Refining a minibinder against a DUF4443 domain

A lone arginine supplies the only positive charge in a site otherwise made largely of hydrophobic side chains and glycines. The site belongs to the target, a DUF4443 domain-containing protein from Candidatus Naiadarchaeales. Every structure and binding effect described here is computed, and none is measured.

Target sequence: MKTLSAPSFANFSDYDLVKALLLISSEPLGRNQLMKKLELTEASTRSLMKKLAAAKFVKTTTKGISLNSAGAGFVNKIKGVLSGPVQINYGNFSIAFRIVNAASMVSVGLEQRDSAIRAGAAGCLVLVYRGNRLILPGGEGMENVYIDIFNGVSQNFKLAEGDAVIVAFANAKRHAEIGAWAAAKTLLLAKNI

Starting binder: MDKLLAAAEAYKRFAAKLGPENKEKIIKLMEEYLKEKYGATPEEAKELVEKVIYYAEYFPPLP

Folding the sequences together gives this model.
């Protein structure tokens, strides 16, 4: 997904582009519906829609834009390796993504944490599923300190051996979501997505 | 052993009182607390505090 990135001067993020594709995968959406669901200005939404059209992932219908076959293929590839976002009940806003077979790409999660903070999150934790249990890599003994995150992740995802789970935190839902995506993207890029 | 959980709770309390930028004072208070309340040895208290501080700095927030 190297061609689907926001311009540096845009009032929307790379995540907004991906989120829009995921939203329209369920039903065609018009500009007003996308503006509301993405929480963007009208001008930013128009720019985002032009970027999606230029990427040739969408087609116009009488009910708004929808995925063409290339866009559907891209979304299916993402959904094949990524689950979420889901909100975890921890702090103000905690947003999690699960990434299939990504545990080997995680050391202690500093790269993911740095990416989330650059994107506007307050922090980020990375868990991995290994040996039929969820662990905090490099954090032996800290599992009980973070028990509410562990429980929330376990309750919201069907975990499999080798999964990684990103959890980003922020005082605003949008910042947690964008931060979680930024961290998840470090693992998705390694999977050539 | 719940000593890491106790250390994390102590961090939350002392950081809220002093501000997290007062790291050296928070560390000292945490070590004293763990030794006095939970019977940690000086080496054990240092290890517990270092681990909690690492997570507080690199993976905030603590619960």
């Amino acid at each position: 997904m190297k061609t689907l990135s926001a311009p540096s001067f845009a009032n929307f993020s790379d995540y907004d582009l991906v989120k829009a594709l995921l939203l329209i995968s369920s039903e065609p959406l018009g500009r007003n519906q996308l503006m509301k669901k993405l929480e963007l200005t009208e001008a930013s939404t128009r720019s985002l829609m032009k970027k999606l059209a230029a990427a040739k992932f969408v087609k116009t219908t009488t009910k708004g834009i929808s995925l063409n076959s290339a866009g559907a293929g891209f979304v299916n590839k993402i959904k094949g390796v990524l689950s979420g976002p889901v909100q975890i009940n921890y702090g103000n806003f905690s947003i999690a993504f699960r990434i299939v077979n990504a545990a080997s790409m995680v050391s202690v999660g500093l790269e993911q944490r740095d990416s989330a903070i650059r994107a506007g999150a307050a922090g980020c934790l990375v868990l991995v599923y290994r040996g039929n249990r969820l662990i905090l890599p490099g954090g032996e003994g800290m599992e009980n300190v973070y028990i509410d995150i562990f429980n929330g992740v376990s309750q919201n995802f069907k975990l499999a051996e080798g999964d990684a789970v990103i959890v980003a935190f922020a005082n605003a839902k949008r910042h947690a979501e964008i931060g979680a995506w930024a961290a998840a993207k470090t693992l998705l890029l390694a999977k050539n997505i | 052993m719940d000593k890491l959980l106790a250390a994390a709770e102590a961090y939350k309390r002392f950081a809220a009182k002093l501000g997290p930028e007062n790291k050296e004072k928070i560390i000292k208070l945490m070590e004293e607390y763990l030794k006095e309340k939970y019977g940690a040895t000086p080496e054990e208290a240092k290890e517990l505090v270092e681990k909690v501080i690492y997570y507080a700095e690199y993976f905030p927030p603590l619960p």

The 63-residue binder meets the target with its first helix, third helix and C-terminal tail. Residues numbered up to 63 below are the binder's, and those from 90 upward are the target's. Each step is compared with the working design, the best one so far.

The first step swaps leucine 4 to tyrosine and leucine 62 to tyrosine. Leu4, in the first helix, lies against the target's Gly141 and Met142, and Leu62, in the tail, touches Tyr146. The pair outperforms the start in silico and becomes the working design. Tyr4 keeps the same partners, while the backbone of Tyr62 hydrogen-bonds to Tyr90. A ring may cover the flat surface at Gly141 better, though neither swap can be credited alone.

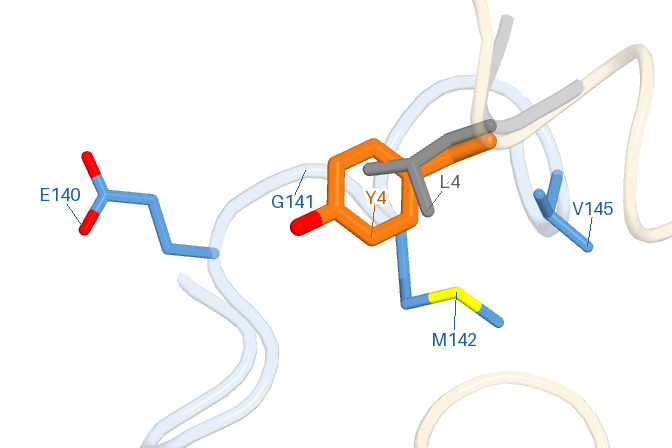
Leucine 4 to tyrosine beside Gly141 and Met142, with the old side chain gray, the new one orange and target residues blue. Dashes in these pictures mark polar contacts in a single prediction; the discussion ignores those that don't recur across predictions.

Next come leucine 5 to histidine and proline 61 to glutamate. Leu5 grazes Asn144 and Val145, while Pro61 rests on Tyr146 and bonds to Tyr90 through its backbone. Predicted binding is much weaker, and no reliable pose emerges. Both swaps put polar groups near hydrophobic surface, and losing proline may also loosen the tail.

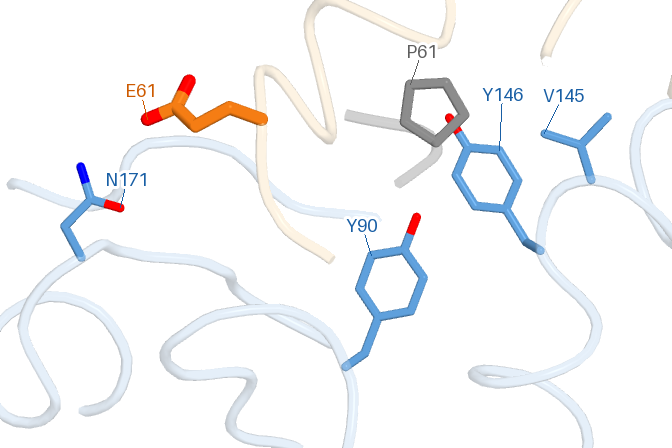
Proline 61 to glutamate, overlaid on the earlier pose near Tyr90, Val145 and Tyr146.

Tyrosine 58 to histidine alters a third-helix residue that leans on the target's Arg113 and shares a backbone hydrogen bond with Cys124. Predicted affinity is about unchanged, so Tyr58 stays. His58 packs and hydrogen-bonds against Arg113, but the tail loses its bonds to Tyr90, perhaps cancelling any benefit.

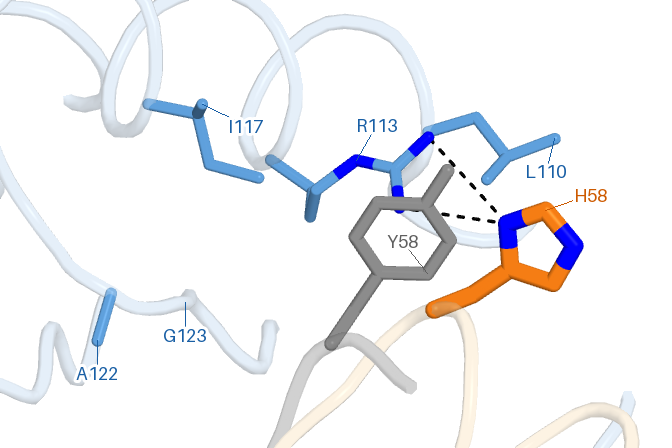
Tyrosine 58 to histidine near Leu110, Arg113 and Ala122.

The following step combines aspartate 2 to asparagine with tyrosine 54 to glutamate. Asp2 hydrogen-bonds to the target's Asn144, and Tyr54, in the third helix, brushes Val108 and Arg113. The calculation disfavors the pair, which is dropped. Neither new residue holds a steady contact, the binder shifts, and Lys51 lets go of Glu140 and Met142. A nearby arginine is apparently not enough to give glutamate a partner.

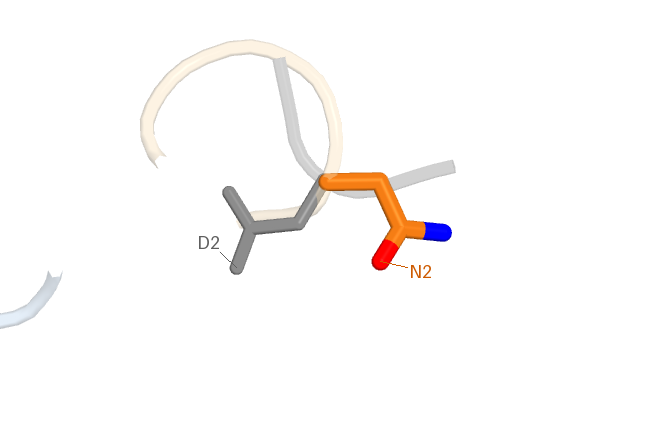
Aspartate 2 to asparagine, with the old binder overlaid on the new pose and no target residue close enough to draw.

Tyrosine 4 to phenylalanine and alanine 8 to tyrosine both fall in the first helix, where Tyr4 covers Gly141 and Met142 and Ala8 touches Val145. The result is a predicted gain, and both swaps enter the working design. The two positions keep their partners, while Tyr54 and Phe59 now pack against Val108. The hydroxyl at position 4 seems dispensable, and Tyr8 may bury more of Val145, but their contributions cannot be separated.

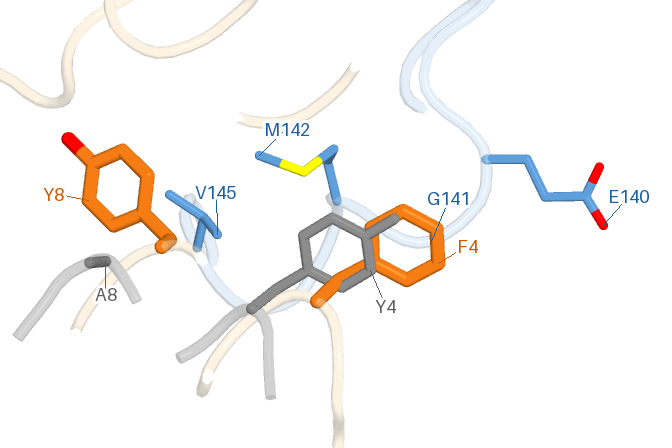
Tyrosine 4 to phenylalanine and alanine 8 to tyrosine beside Gly141, Met142 and Val145.

Tyrosine 54 to arginine replaces the ring now resting on the target's Val108. Predicted affinity decreases sharply, and the binder cannot be placed with confidence. Along with the glutamate variant, this suggests that charge of either sign is a poor match for the hydrophobic edge at Val108.

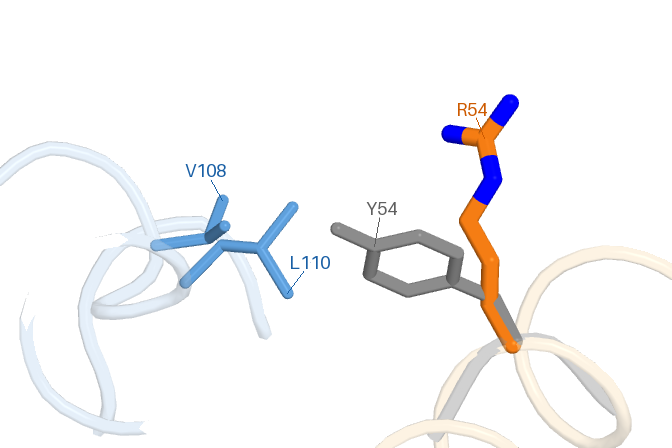
Tyrosine 54 to arginine, overlaid on the earlier pose near Val108 and Leu110.

Another step pairs tyrosine 33 to phenylalanine, in the second helix, with proline 60 to alanine, in the tail. Neither original residue touches the target consistently. The variant underperforms badly in silico and has no dependable pose. Contacts do not explain this, although proline may help hold the tail in shape.

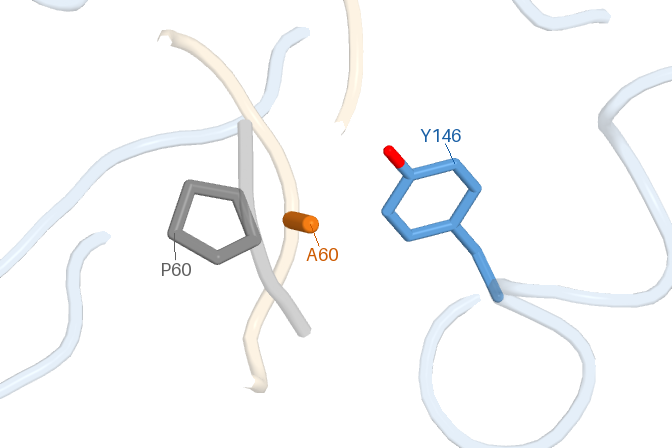
Proline 60 to alanine, overlaid on the earlier pose near Tyr146.

Tyrosine 55 to leucine is tried with proline 61 to tryptophan. Tyr55, in the third helix, nestles among Leu136, Gly139, Met142 and Tyr146 and hydrogen-bonds to the backbone of Gly138 and Gly139. Pro61 lies on Val145 and Tyr146. A large predicted loss follows, leaving the pose uncertain. Leucine cannot make those side-chain hydrogen bonds, and tryptophan may crowd the tail, so either could be responsible.

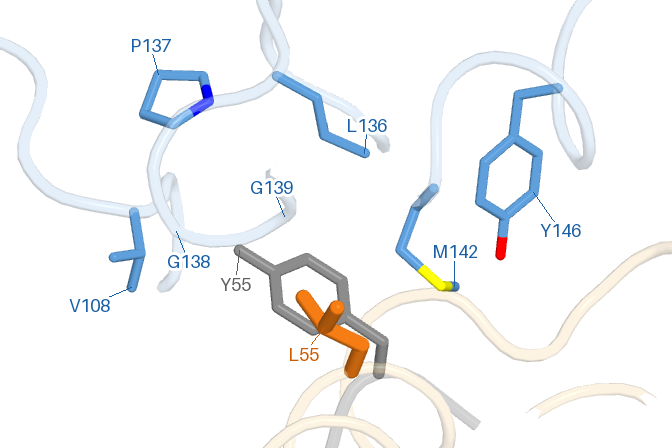
Tyrosine 55 to leucine among Leu136, Gly138, Gly139, Met142 and Tyr146.

Tyrosine 55 to tryptophan changes that same pocket residue, alongside glutamate 57 to methionine, where Glu57 only skims Arg113. The calculation has no clear preference, and the working design stands. Trp55 lacks the hydrogen bonds but extends its packing to Val108 and Gly138, while Met57 remains peripheral. Extra aromatic surface may compensate for the missing hydroxyl.

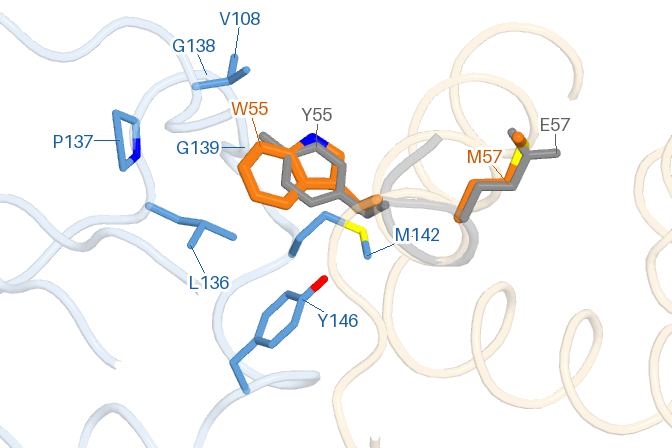
Tyrosine 55 to tryptophan, made with glutamate 57 to methionine, near Val108, Leu136, Gly139 and Met142.

Tyrosine 58 to histidine returns in the current background, where Tyr58 lies on Leu110 and its backbone bonds to Arg113. This time the swap is strongly disfavored by the calculation. His58 retains both interactions and adds packing on Arg113, while Tyr54 loses Val108. These small changes hardly account for the drop, but the contrast with the earlier attempt shows that a swap's predicted effect can depend on the rest of the design.

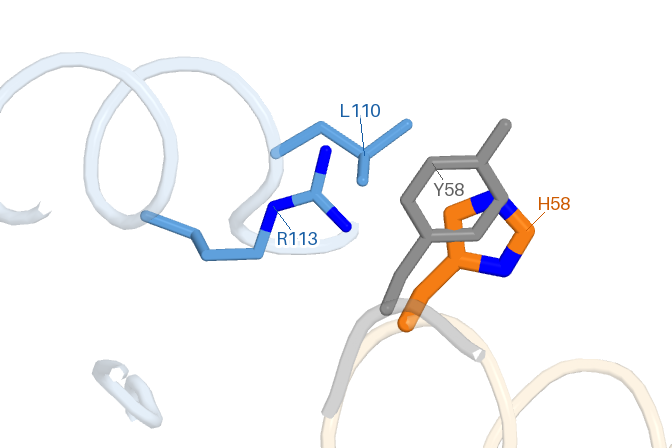
Tyrosine 58 to histidine beside Leu110 and Arg113.

Lysine 51 to methionine comes with tyrosine 62 to asparagine. Lys51, in the third helix, hydrogen-bonds to the backbone of Glu140 and touches Met142. Tyr62 now contacts Ala122, Phe169 and Ala170 and hydrogen-bonds to Tyr90 and Asn171. Predicted binding is far weaker, with no trustworthy pose. Methionine lacks lysine's hydrogen-bond donor, and asparagine offers little hydrophobic surface, so two anchors may be lost together.

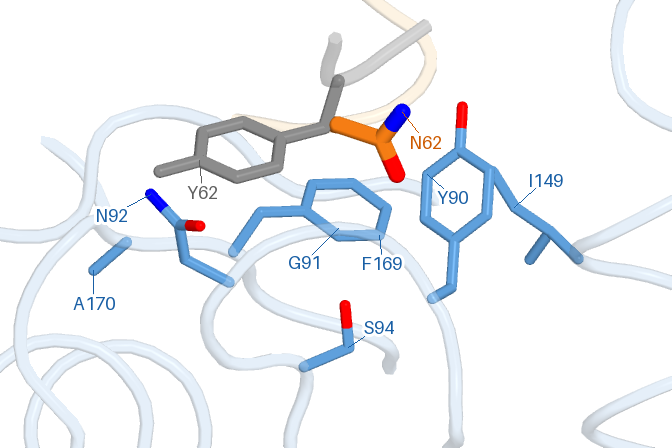
Tyrosine 62 to asparagine, overlaid on the earlier pose near Tyr90, Phe169 and Ala170.

Next are leucine 5 to glutamate and phenylalanine 59 to tyrosine. Leu5 sits against Asn144 and Val145. Phe59, at the start of the tail, is surrounded by Val108, Gly109, Leu110, Arg113 and Leu125, and its backbone bonds to Tyr146. Predicted affinity falls steeply, and the pose is unresolved. A hydroxyl may fit poorly in this largely nonpolar pocket, but the new charge beside Val145 could equally be the cause.

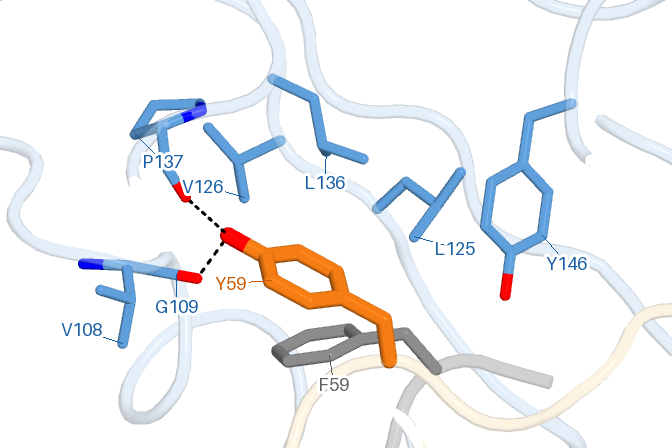
Phenylalanine 59 to tyrosine near Val108, Gly109, Leu125 and Tyr146.

Aspartate 2 to glutamate and tyrosine 62 to lysine affect opposite ends of the binder, where Asp2 bonds to Asn144 and Tyr62 reaches Tyr90, Phe169 and their neighbors. The combination is heavily disfavored by the calculation and yields no convincing pose. Lysine probably suits the aromatic patch poorly, and the longer glutamate may miss Asn144.

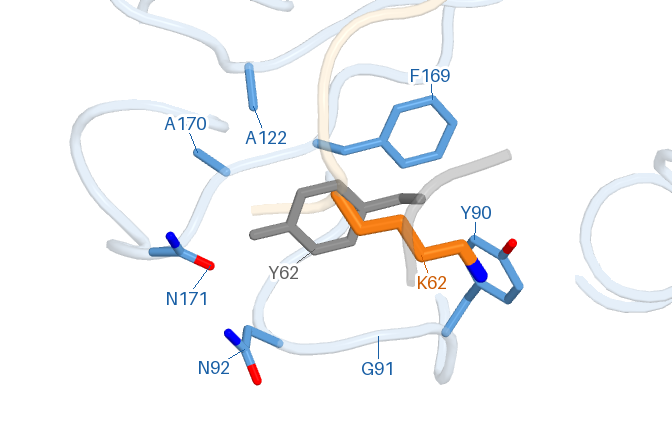
Tyrosine 62 to lysine, overlaid on the earlier pose near Tyr90, Phe169 and Asn171.

Tyrosine 62 to leucine restores the starting residue, removing the ring that contacts Ala122, Phe169, Ala170 and Asn171. Predicted affinity increases, and the swap joins the working design. Leu62 keeps the backbone bond to Tyr90 and packs against Tyr90 and Phe169, while Phe59 regains packing on Tyr146. A compact hydrophobic group apparently fits this patch well enough to outweigh the lost bonds to Asn171. Tyr62 may therefore have been a passenger in the first step.

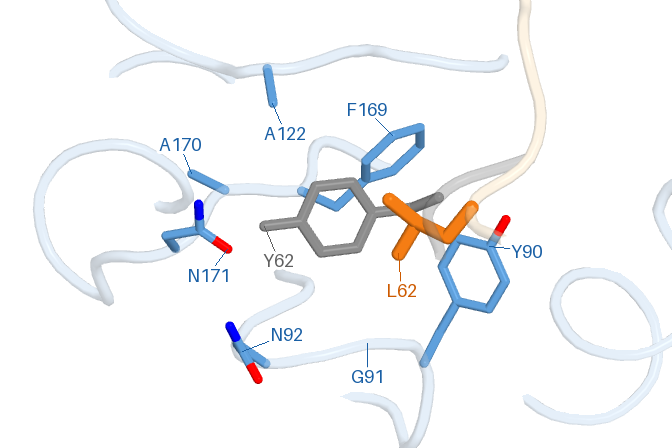
Tyrosine 62 to leucine beside Tyr90, Phe169 and Asn171.

Phenylalanine 4 to valine shrinks the side chain covering the target's Gly141 and Met142. It brings a large predicted loss and is discarded. Val4 still touches both, but packing disappears between Val52 and Met142, Phe59 and Tyr146, and Leu62 and Tyr90. A large side chain here seems to help seat the whole binder, and valine is also less suited to a helix.

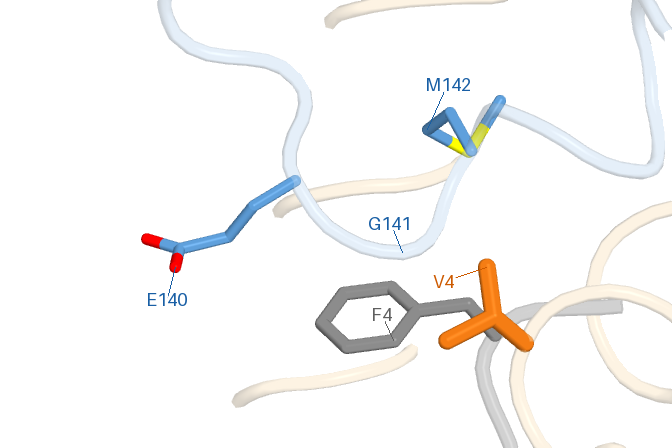
Phenylalanine 4 to valine beside Glu140, Gly141 and Met142.

Tyrosine 55 to leucine now accompanies leucine 62 to methionine. Tyr55 fills its pocket and bonds to the Gly139 backbone, and Leu62 rests on Tyr90 and Phe169. In silico, the pair underperforms by a wide margin and finds no secure pose. Both Leu55 variants fare poorly where the tryptophan variant holds level, suggesting a need for an aromatic ring, although leucine is never tested alone.

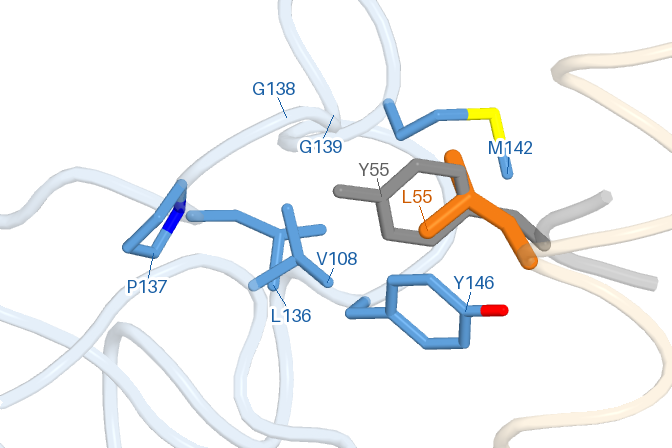
Tyrosine 55 to leucine near Leu136, Gly139, Met142 and Tyr146.

Leucine 5 to glutamate is paired with tyrosine 58 to arginine. Leu5 touches Asn144 and Val145, while Tyr58 touches Leu110 and bonds to Arg113 through its backbone. Predicted binding weakens greatly. Glu5 keeps only Asn144, Arg58 retains the tyrosine's partners, and the backbone bond from Leu62 to Tyr90 is lost. Likely costs are the lost cover on Val145 and a positive charge placed near Arg113.

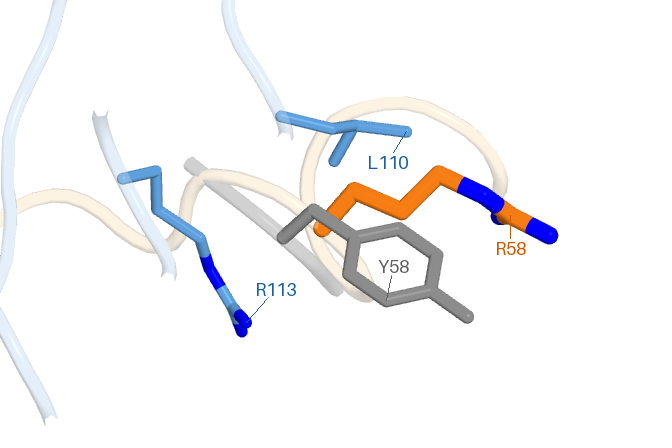
Tyrosine 58 to arginine beside Leu110 and Arg113.

Lysine 51 to asparagine and tyrosine 58 to leucine alter the residues that contact Glu140 and Met142, and Leu110 and Arg113, respectively. The predicted loss is severe, and no pose is well supported. Asparagine may be too short to reach the Glu140 backbone, and leucine may cover Leu110 less well than a broad ring.

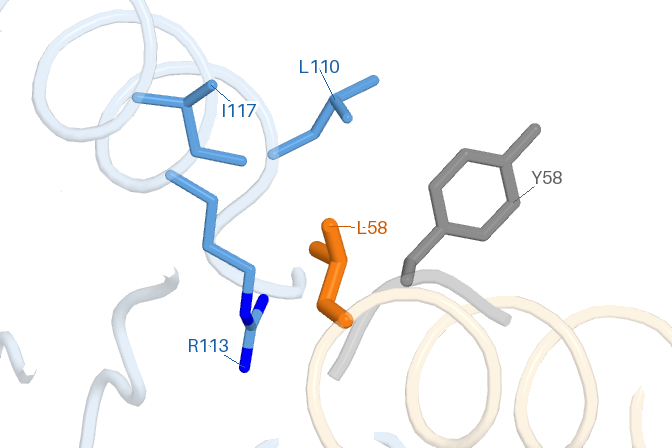
Tyrosine 58 to leucine near Leu110, Arg113 and Ile117.

The best design overall is the one made by restoring Leu62. It differs from the start only by leucine 4 to phenylalanine and alanine 8 to tyrosine, yet its predicted binding is far stronger and its modelled interface is confident.

Final binder: MDKFLAAYEAYKRFAAKLGPENKEKIIKLMEEYLKEKYGATPEEAKELVEKVIYYAEYFPPLP

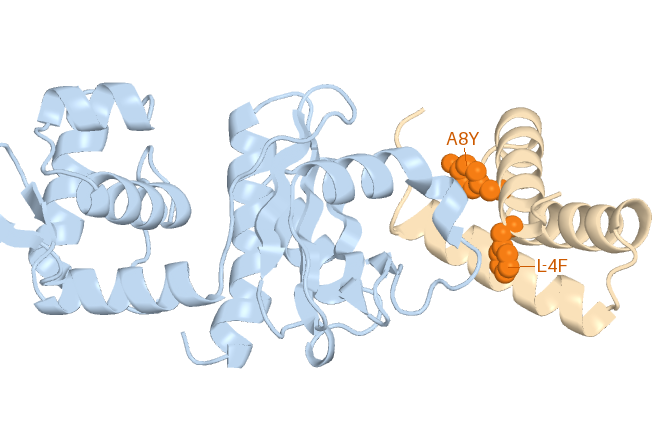
The final complex, with the target pale blue, the binder pale orange and the side chains that differ from the start as orange spheres.

The predictions favor a binder that covers this target's hydrophobic patches with rings and secures them with a few hydrogen bonds. In the first helix, that means a large aromatic residue at position 4 over Gly141 and Met142, with Leu5 and Tyr8 against Val145. The core contacts come from Tyr55, beside the glycine-rich loop and Met142, and Phe59, between Leu110, Leu125 and Tyr146. Tyr54 and Tyr58 cover Val108 and Leu110, and the tail places Pro61 on Val145 and Tyr146 and a compact Leu62 against Tyr90 and Phe169. Asp2 and Lys51 add hydrogen bonds to Asn144 and the Glu140 backbone, while Arg113 is engaged through the binder's backbone.

The calculations disfavor a small residue at position 4, arginine at 54 and, once Phe4 and Tyr8 are present, histidine at 58. On the less certain evidence of paired swaps, they also argue against polar or charged residues at 5 and 62, leucine at 55, a hydroxyl at 59, and replacing Lys51 or either tail proline.